The surface covered by the binder lay mainly along one helix of inhibition of apoptosis protein 2 from Ditrysia. There, leucine, isoleucine and methionine side chains formed a greasy strip interspersed with polar and charged groups, with more hydrophobic residues nearby, close to the target's amino terminus.

Target sequence: MENESSLLFLVEERIKTFKNGPFNDKNKCNVRNMAEAGFYSVATGVEDADAAKCFLCGKELDGWESTDDPWIEHKSHAAQCAFVQLGKKEDDLLLSENLSVIKQYMINETKQMGEMAKEKMDKKAKSIQRKCLARK

Starting minibinder, 82 residues long: SMSPEEARRGSREVDRLYAAEDALMRKAEAGGDIELEIQAVRIERIDALLELIEEAGPDSPYVKRLGARFKRSIKRTLRSPQ

This is the structural model for those sequences.
Amino acid sequence: MENESSLLFLVEERIKTFKNGPFNDKNKCNVRNMAEAGFYSVATGVEDADAAKCFLCGKELDGWESTDDPWIEHKSHAAQCAFVQLGKKEDDLLLSENLSVIKQYMINETKQMGEMAKEKMDKKAKSIQRKCLARK
Amino acid sequence: SMSPEEARRGSREVDRLYAAEDALMRKAEAGGDIELEIQAVRIERIDALLELIEEAGPDSPYVKRLGARFKRSIKRTLRSPQ
């Protein structure tokens, strides 16, 4: 519900997603550094407490170590991410860079909405097809 | 650099897109299912802003005002239907 706010292109909104995770402010791998590197929490419980996903490229990573640098890990695992290629904190982005990031985020959301709708339609079509074949 | 007339023409296009989005937002508040259309208008508006920044330069007072207006309009996505 709240995860559908569509404001994850804001670092402060990504920070809010990290609630009861294992990230300590004293470590290099902390909530602010994770969020600045584009990550938000996708944890659902204790088993995936450190699961994080990039708001722009969608890369999911877990198994974070206290000495990990979130920017380095992001670049290592997803070098083609447009946010990684800028490599700047949100506050250091030019207006044009920030707008380009927001644009890509909205394009990605639009594609995701379309894919979810198509998947629902495909599931209905397969159900109808199975019912038709079963009548034979 | 951008001429004053080119800036006004670009400004009118951005204003048109804001008005289109506002109309869609009011339609959505009335119970319409137009979320994808709203997103399409927002993307088109970002493109218009990027073109203005490229032609006018990032320091143009006009571009700065439009950027601030854009940031305020994006925050409206936090409003829940009542």
């Amino acid at each position: 519900m709240e995860n559908e706010s569509s404001l994850l292109f804001l670092v402060e909104e990504r920070i809010k997603t990290f609630k009861n995770g294992p990230f300590n402010d004293k470590n290099k791998c902390n909530v602010r550094n994770m969020a600045e590197a584009g990550f938000y929490s996708v944890a659902t419980g204790v088993e995936d407490a450190d699961a994080a996903k990039c708001f722009l490229c969608g890369k999911e990573l877990d198994g974070w170590e206290s000495t990990d640098d979130p920017w380095i890990e992001h670049k290592s695992h997803a070098a083609q991410c447009a946010f990684v290629q800028l490599g700047k904190k949100e506050d250091d982005l030019l207006l044009s860079e920030n707008l380009s990031v927001i644009k890509q985020y909205m394009i990605n959301e639009t594609k995701q909405m379309g894919e979810m709708a198509k998947e629902k339609m495909d599931k209905k079509a397969k159900s109808i097809q199975r019912k038709c074949l079963a009548r034979k | 650099s951008m001429s004053p007339e080119e800036a006004r023409r670009g400004s009118r296009e951005v204003d048109r897109l804001y008005a289109a989005e506002d109309a869609l937002m009011r339609k959505a508040e009335a119970g319409g299912d137009i979320e994808l259309e709203i997103q399409a208008v927002r993307i088109e508006r970002i493109d218009a802003l990027l073109e203005l920044i490229e032609e006018a330069g990032p320091d143009s007072p006009y571009v700065k005002r439009l950027g601030a207006r854009f940031k305020r309009s994006i925050k409206r996505t936090l409003r829940s239907p009542q």

All structures here were computed, and each mutation's effect was inferred from those predictions rather than measured.

At the start, the binder's second helix laid Leu36, Ile43, Ile46, Leu50 and Ile53 along the strip, from target Met113 to Leu95, while binder Asp47 formed a salt bridge with target Lys103. The third helix contributed Phe70, Ile74 and Leu78. Each round mutated the parent sequence, meaning the best binder so far.

In round 1, Pro81 to Leu had no appreciable effect on predicted binding. The proline, in the binder's tail, had no consistent partner, and the leucine only grazed target Leu7, probably burying too little surface to matter. The mutation was not kept.

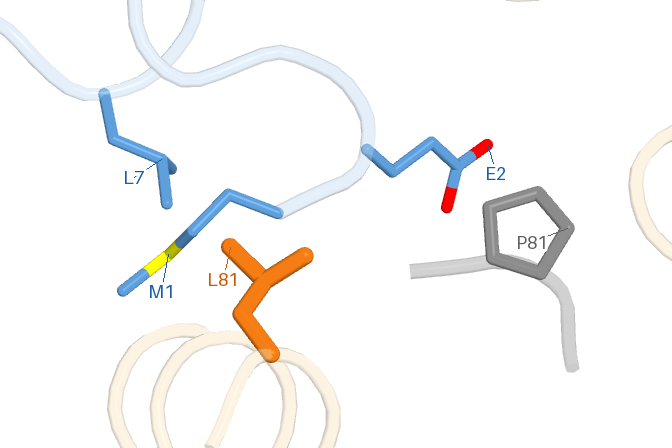
Pro81 to Leu near target Met1, Glu2 and Leu7, with the old binder laid onto the new pose; close-ups show old side chains gray, new ones orange and target residues blue. Here and below, any dashes link polar atoms that lie close in one sampled model; the text goes by what most predictions agree on, which may be fewer bonds.

In round 2, Ile53 to Lys left predicted binding essentially unchanged. The isoleucine had rested against target Leu95 and Ser96, which the lysine merely brushed. Contacts elsewhere were both gained and lost, so this end of the strip appeared fairly tolerant. The parent sequence stood.

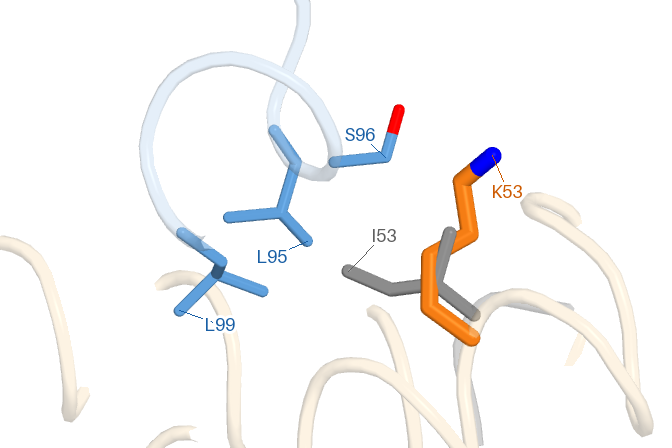
Ile53 to Lys beside target Leu95, Ser96 and Leu99.

The round 3 variant, carrying Val63 to Lys, Phe70 to Tyr and Ile74 to Pro, was predicted to bind less tightly than the parent sequence and was dropped. Val63 had skimmed target Leu95, Phe70 had covered Leu99 and Ile102, and Ile74 had met Phe9 and Met106. The variant could not be placed reliably. Proline interrupts helical hydrogen bonding, making it a plausible but unproven culprit.

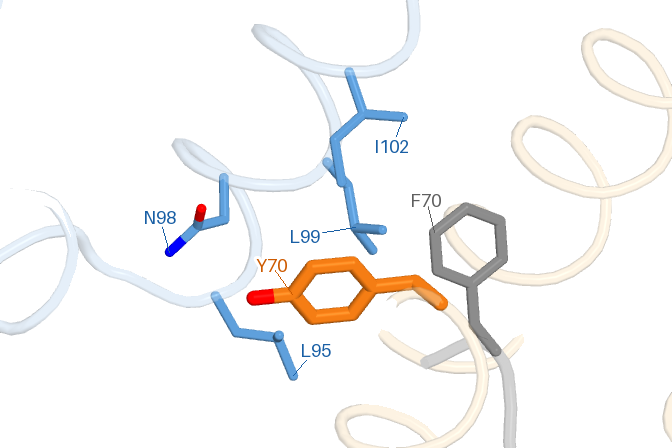
Phe70 to Tyr with target Leu95, Asn98, Leu99 and Ile102.

After Gly67 to Asp in round 4, the binder was expected to hold on about as tightly as before. The new third-helix side chain leaned on target Leu95, which glycine had hardly reached. Gains like this may have been offset by losses, including the hydrogen bond from binder Gln39 to target Glu109. Gly67 stayed.

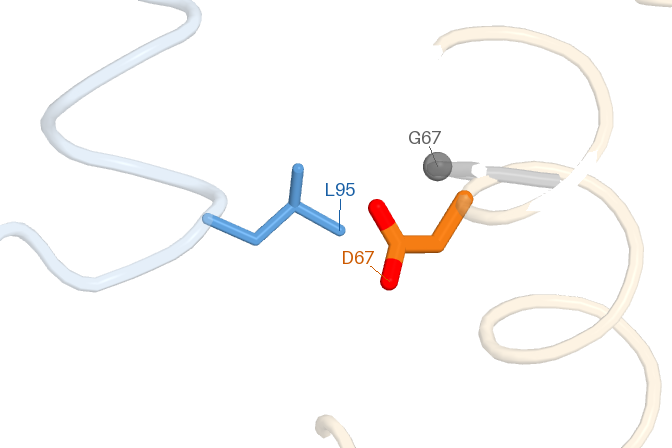
Gly67 to Asp next to target Leu95.

Round 5 paired Ile46 to Lys with Leu78 to Ala: predicted binding deteriorated sharply, and both were discarded. Ile46 had nestled among target Leu99, Ile102, Lys103 and Met106, while Leu78 had lain against Leu7. No dependable arrangement emerged for the variant. Burying a positive charge beside a target lysine was probably costly, although trimming Leu78 could also have contributed.

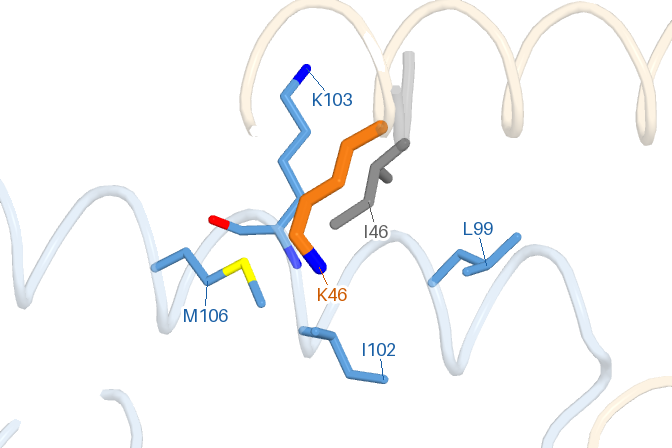
Ile46 to Lys among target Leu99, Ile102, Lys103 and Met106, with the variant laid onto the earlier design's pose.

In round 6, the predicted consequence of Gln39 to Asn and Arg42 to Leu was stronger binding. Gln39 had hydrogen-bonded to target Glu109 and touched Met113, whereas the shorter asparagine bonded to Thr110 and touched Met106. Leu42 met target Met106 as arginine had, but offered it a wholly nonpolar partner. Binder Leu49, Lys75 and Arg79 also picked up contacts with target Leu99, Leu10 and Leu7, respectively. Both mutations entered the parent sequence, though this round could not divide the credit.

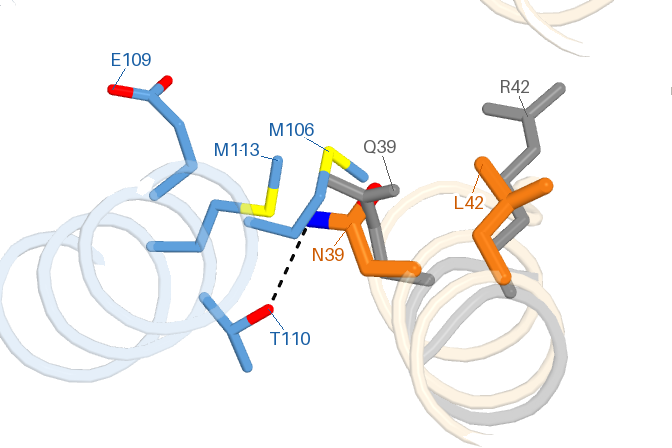
Gln39 to Asn and Arg42 to Leu with target Met106, Glu109, Thr110 and Met113.

In round 7, Phe70 to His was computed to be strongly favorable and was carried forward. Phenylalanine had contacted target Leu99 and Ile102, but histidine kept only Leu99, and binder Ile53 lost touch with target Ser96. These losses did not explain the gain. Perhaps a smaller, more polar ring suited the edge of the hydrophobic strip.

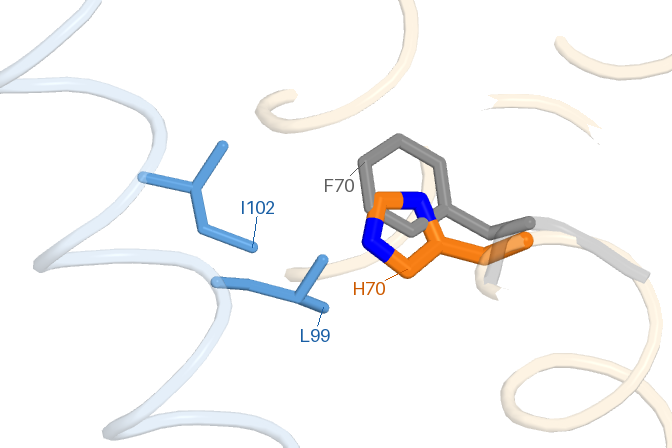
Phe70 to His beside target Leu99 and Ile102.

In round 8, Leu36 to Ser, Ile43 to Met and Leu78 to Gly greatly weakened predicted binding and were rejected. Ser36 gave up target Met113, Met43 no longer reached Ile107, and Gly78 lost Phe9 and scarcely met Leu7. The binder shifted, and its Asn39 lost the hydrogen bond to target Thr110. Removing leucines from both contacting helices plausibly loosened the whole fit.

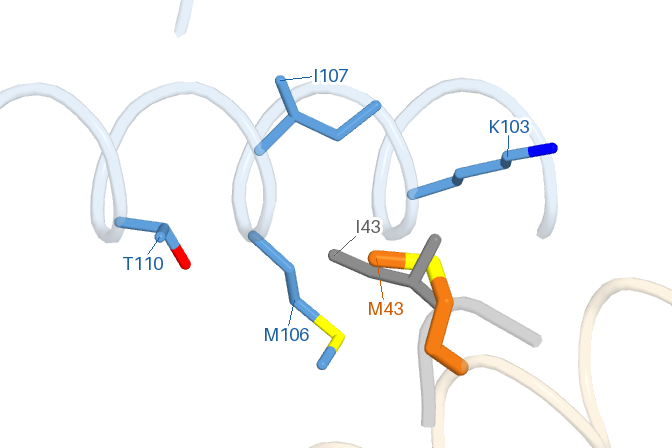
Ile43 to Met with target Lys103, Met106, Ile107 and Thr110.

With Glu35 to Leu, Asn39 to Met and Ile46 to Met, the round 9 complex was modelled as much less tightly bound, so the parent sequence remained. Leu35 still met target Met113, Met39 reached Met106 and Met113, and Met46 added Met106 to its neighbours. More contact was evidently not enough. Possible costs were the lost hydrogen bond to target Thr110 and the exchange of a compact isoleucine for a flexible chain.

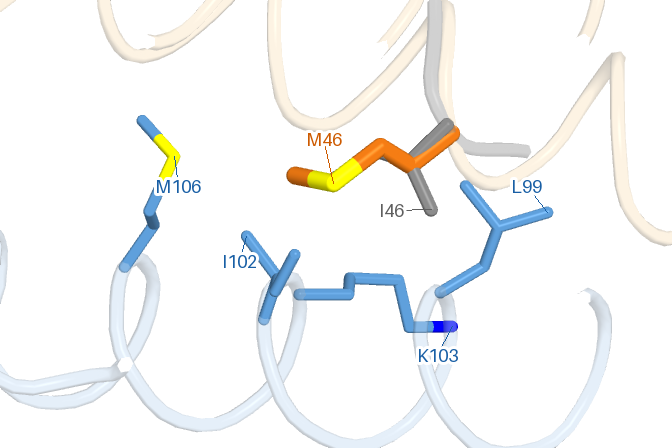
Ile46 to Met among target Leu99, Ile102, Lys103 and Met106.

After Asn39 to Pro and Leu42 to Met in round 10, the binder was predicted to hold on more loosely, and neither mutation was retained. Met42 preserved the contact with target Met106, but Pro39 only brushed Met106 and Thr110. Proline could not supply asparagine's hydrogen bond and may also have strained the second helix.

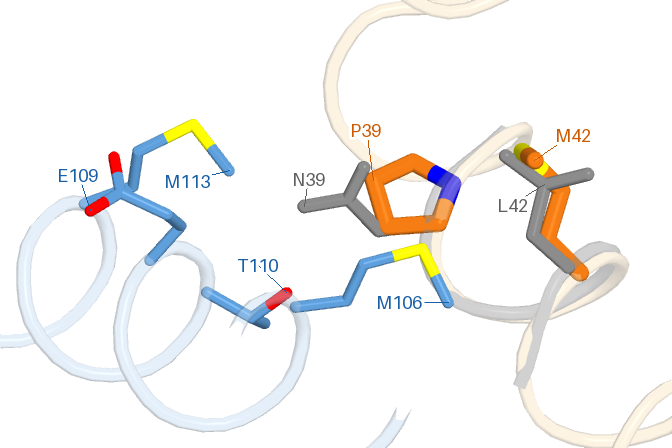
Asn39 to Pro and Leu42 to Met near target Met106, Glu109, Thr110 and Met113.

Round 11 made the single reversion Leu42 to Arg: computed binding fell far below that of the parent sequence. Either residue touched target Met106, but with arginine the binder's Lys75 lost target Leu10, and its Leu78 lost Leu7 and Phe9. This isolated the value of Leu42, which stayed. A nonpolar partner for target Met106 may have helped seat the third helix as well as the second.

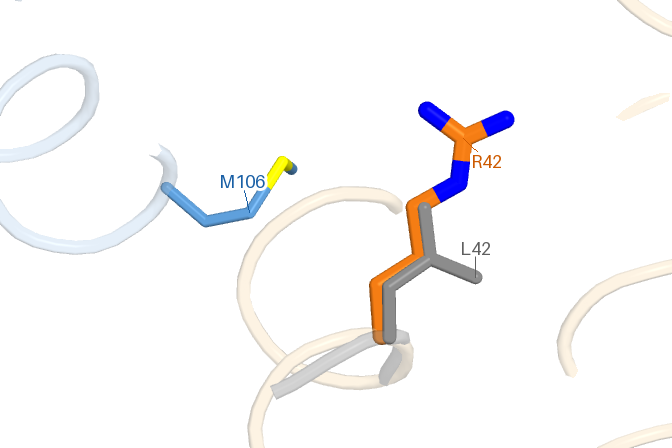
Leu42 to Arg beside target Met106.

In round 12, the expected consequence of Ile43 to Thr, Ile74 to Val and Arg79 to Tyr was much weaker binding, and the set was dropped. Val74 retained target Phe9, and Tyr79 made fuller contact with Leu7. The smaller, polar Thr43, however, kept only target Lys103, losing Met106 and Ile107, and binder Asn39 lost its hydrogen bond. That made position 43 the likeliest cause, though it was not tested alone.

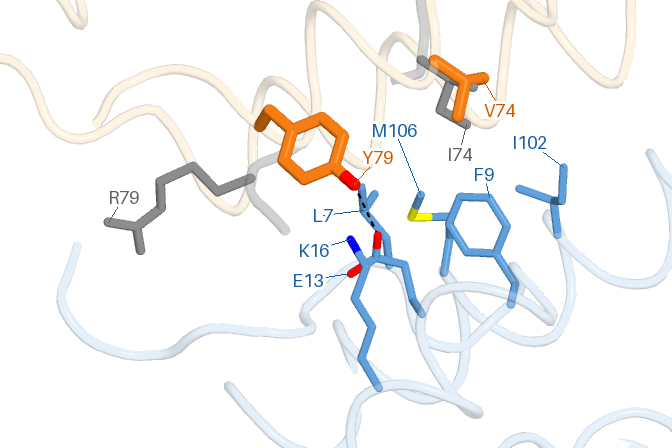
Arg79 to Tyr and Ile74 to Val with target Leu7, Phe9, Glu13, Lys16, Ile102 and Met106.

In round 13, Asp47 to Trp with Gly67 to Phe was predicted to be highly unfavorable and was not adopted. Asp47 had paired with target Lys103, and Gly67 had just reached Leu95. With no trustworthy placement for the variant, the missing salt bridge and crowding by the large rings both remained possible explanations.

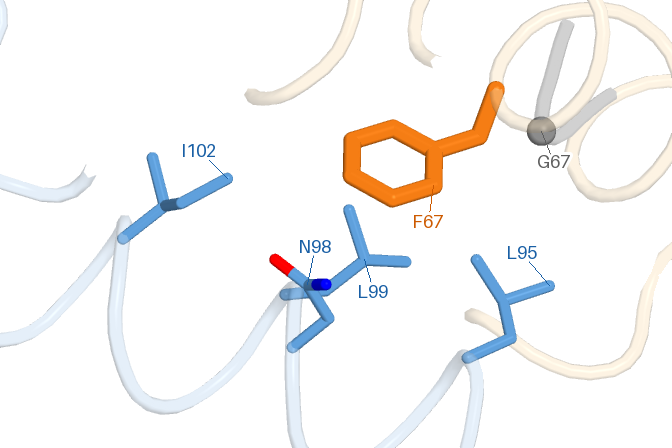
Gly67 to Phe near target Leu95, Asn98, Leu99 and Ile102.

In round 14, Glu35 to Trp, Asn39 to Thr and Ser80 to Tyr weakened modelled binding and were set aside. Trp35 only grazed target Met113, and Tyr80, like the serine, found no lasting partner. Thr39 sat loosely by target Met106 and Thr110 without the hydrogen bond, suggesting that polarity alone could not replace asparagine's geometry. Binder Leu36 and Ile43 also lost target Met113 and Ile107, respectively.

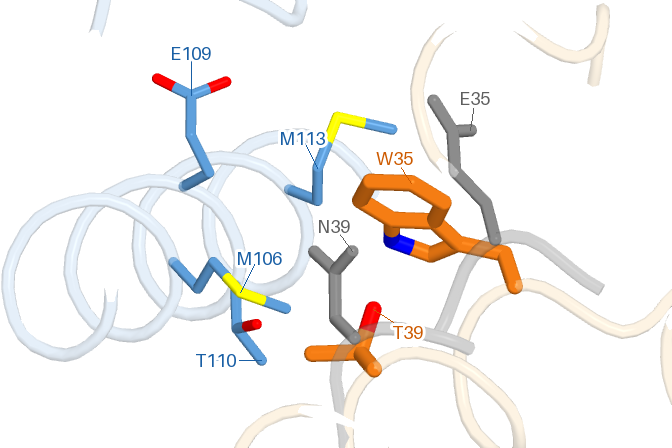
Asn39 to Thr and Glu35 to Trp with target Met106, Glu109, Thr110 and Met113.

The round 15 variant, with Glu35 to Arg, Leu50 to Phe and Arg79 to Glu, was predicted to bind less tightly and was not kept. Arg35 still met target Met113, Phe50 added Ser100 to Ser96 and Leu99, and Glu79 lost a faint contact with Leu7. The binder moved, perhaps to accommodate the ring, and its Asp47 no longer lay snugly against target Lys103.

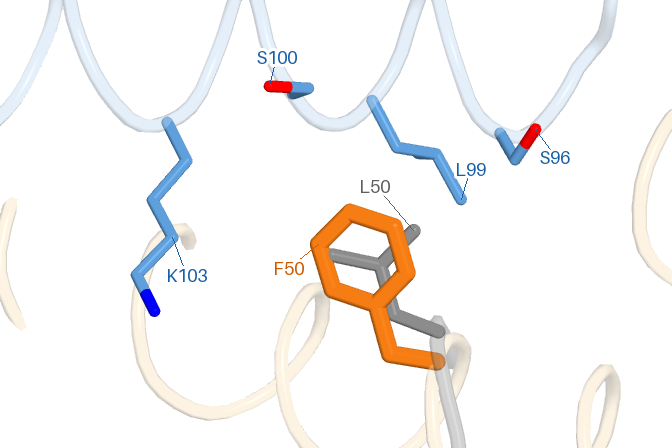
Leu50 to Phe beside target Ser96, Leu99, Ser100 and Lys103.

After Ile43 to Trp, Leu50 to Lys and Ile53 to Leu in round 16, the binder's predicted grip was far looser, and the parent sequence stood. The original residues had lined the strip from target Ile107 to Leu95, but their replacements' contacts could not be modelled with confidence. Excess bulk at position 43 and a charge facing target Leu99 were reasonable suspects.

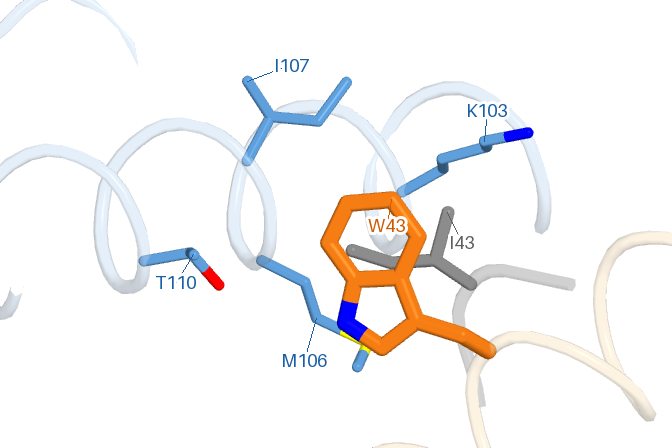
Ile43 to Trp with target Lys103, Met106, Ile107 and Thr110.

Round 17 combined Tyr18 to Phe, Ala20 to Glu and Glu35 to Ser: predicted binding improved, and all three were kept. Positions 18 and 20, in the binder's first helix, had no regular target contact before or after. Ser35 touched target Met113 more lightly than glutamate had, while binder Ile53 regained target Ser96. The contacts offered little explanation, and no single mutation could be credited.

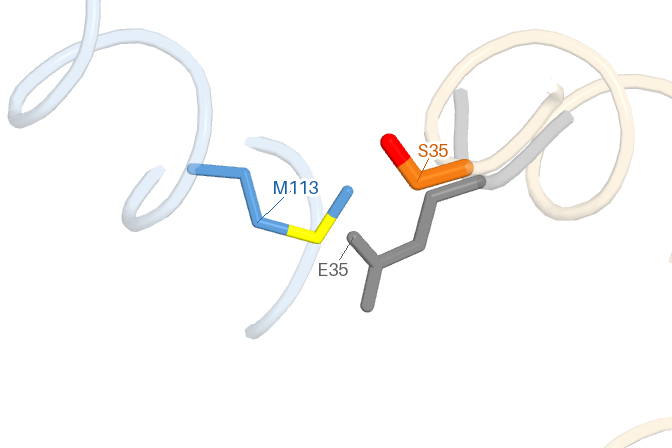
Glu35 to Ser next to target Met113.

The best design therefore carried Tyr18 to Phe, Ala20 to Glu, Glu35 to Ser, Gln39 to Asn, Arg42 to Leu and Phe70 to His. It was predicted to bind far better than the start, with a confidently modelled interface.

Final sequence: SMSPEEARRGSREVDRLFAEEDALMRKAEAGGDISLEINAVLIERIDALLELIEEAGPDSPYVKRLGARHKRSIKRTLRSPQ

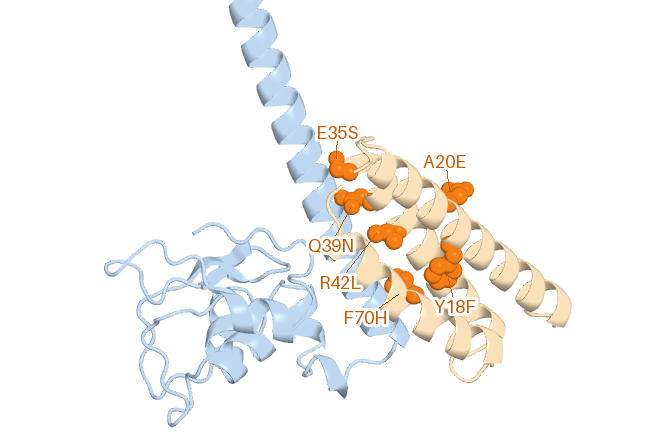
The whole final complex, with the target pale blue, the binder pale orange and side chains that differ from the start as orange spheres.

For this target, the predictions favored a row of aliphatic side chains on the binder's second helix: Leu36, Leu42, Ile43, Ile46, Leu49 and Leu50, with more latitude at Ile53. Polar partners accompanied them, Asn39 for target Thr110 and Asp47 for target Lys103. On the third helix, His70 met target Leu99, while Ile74, Lys75 and Leu78 covered target Phe9, Leu10 and Leu7. Binder Leu78 also made a backbone hydrogen bond to target Ser6, and Arg79 formed a salt bridge with target Glu13, despite lying near the like-charged Lys16.

The firmest preferences, each isolated by a single mutation, were leucine over arginine at binder position 42 and histidine over phenylalanine at 70. Less certainly, because the mutations came in groups, the predictions argued against prolines within the contacting helices, charges or bulky rings at 43, 46 and 50, shortening Leu36 or Leu78, and giving up the polar pairings of Asn39 and Asp47.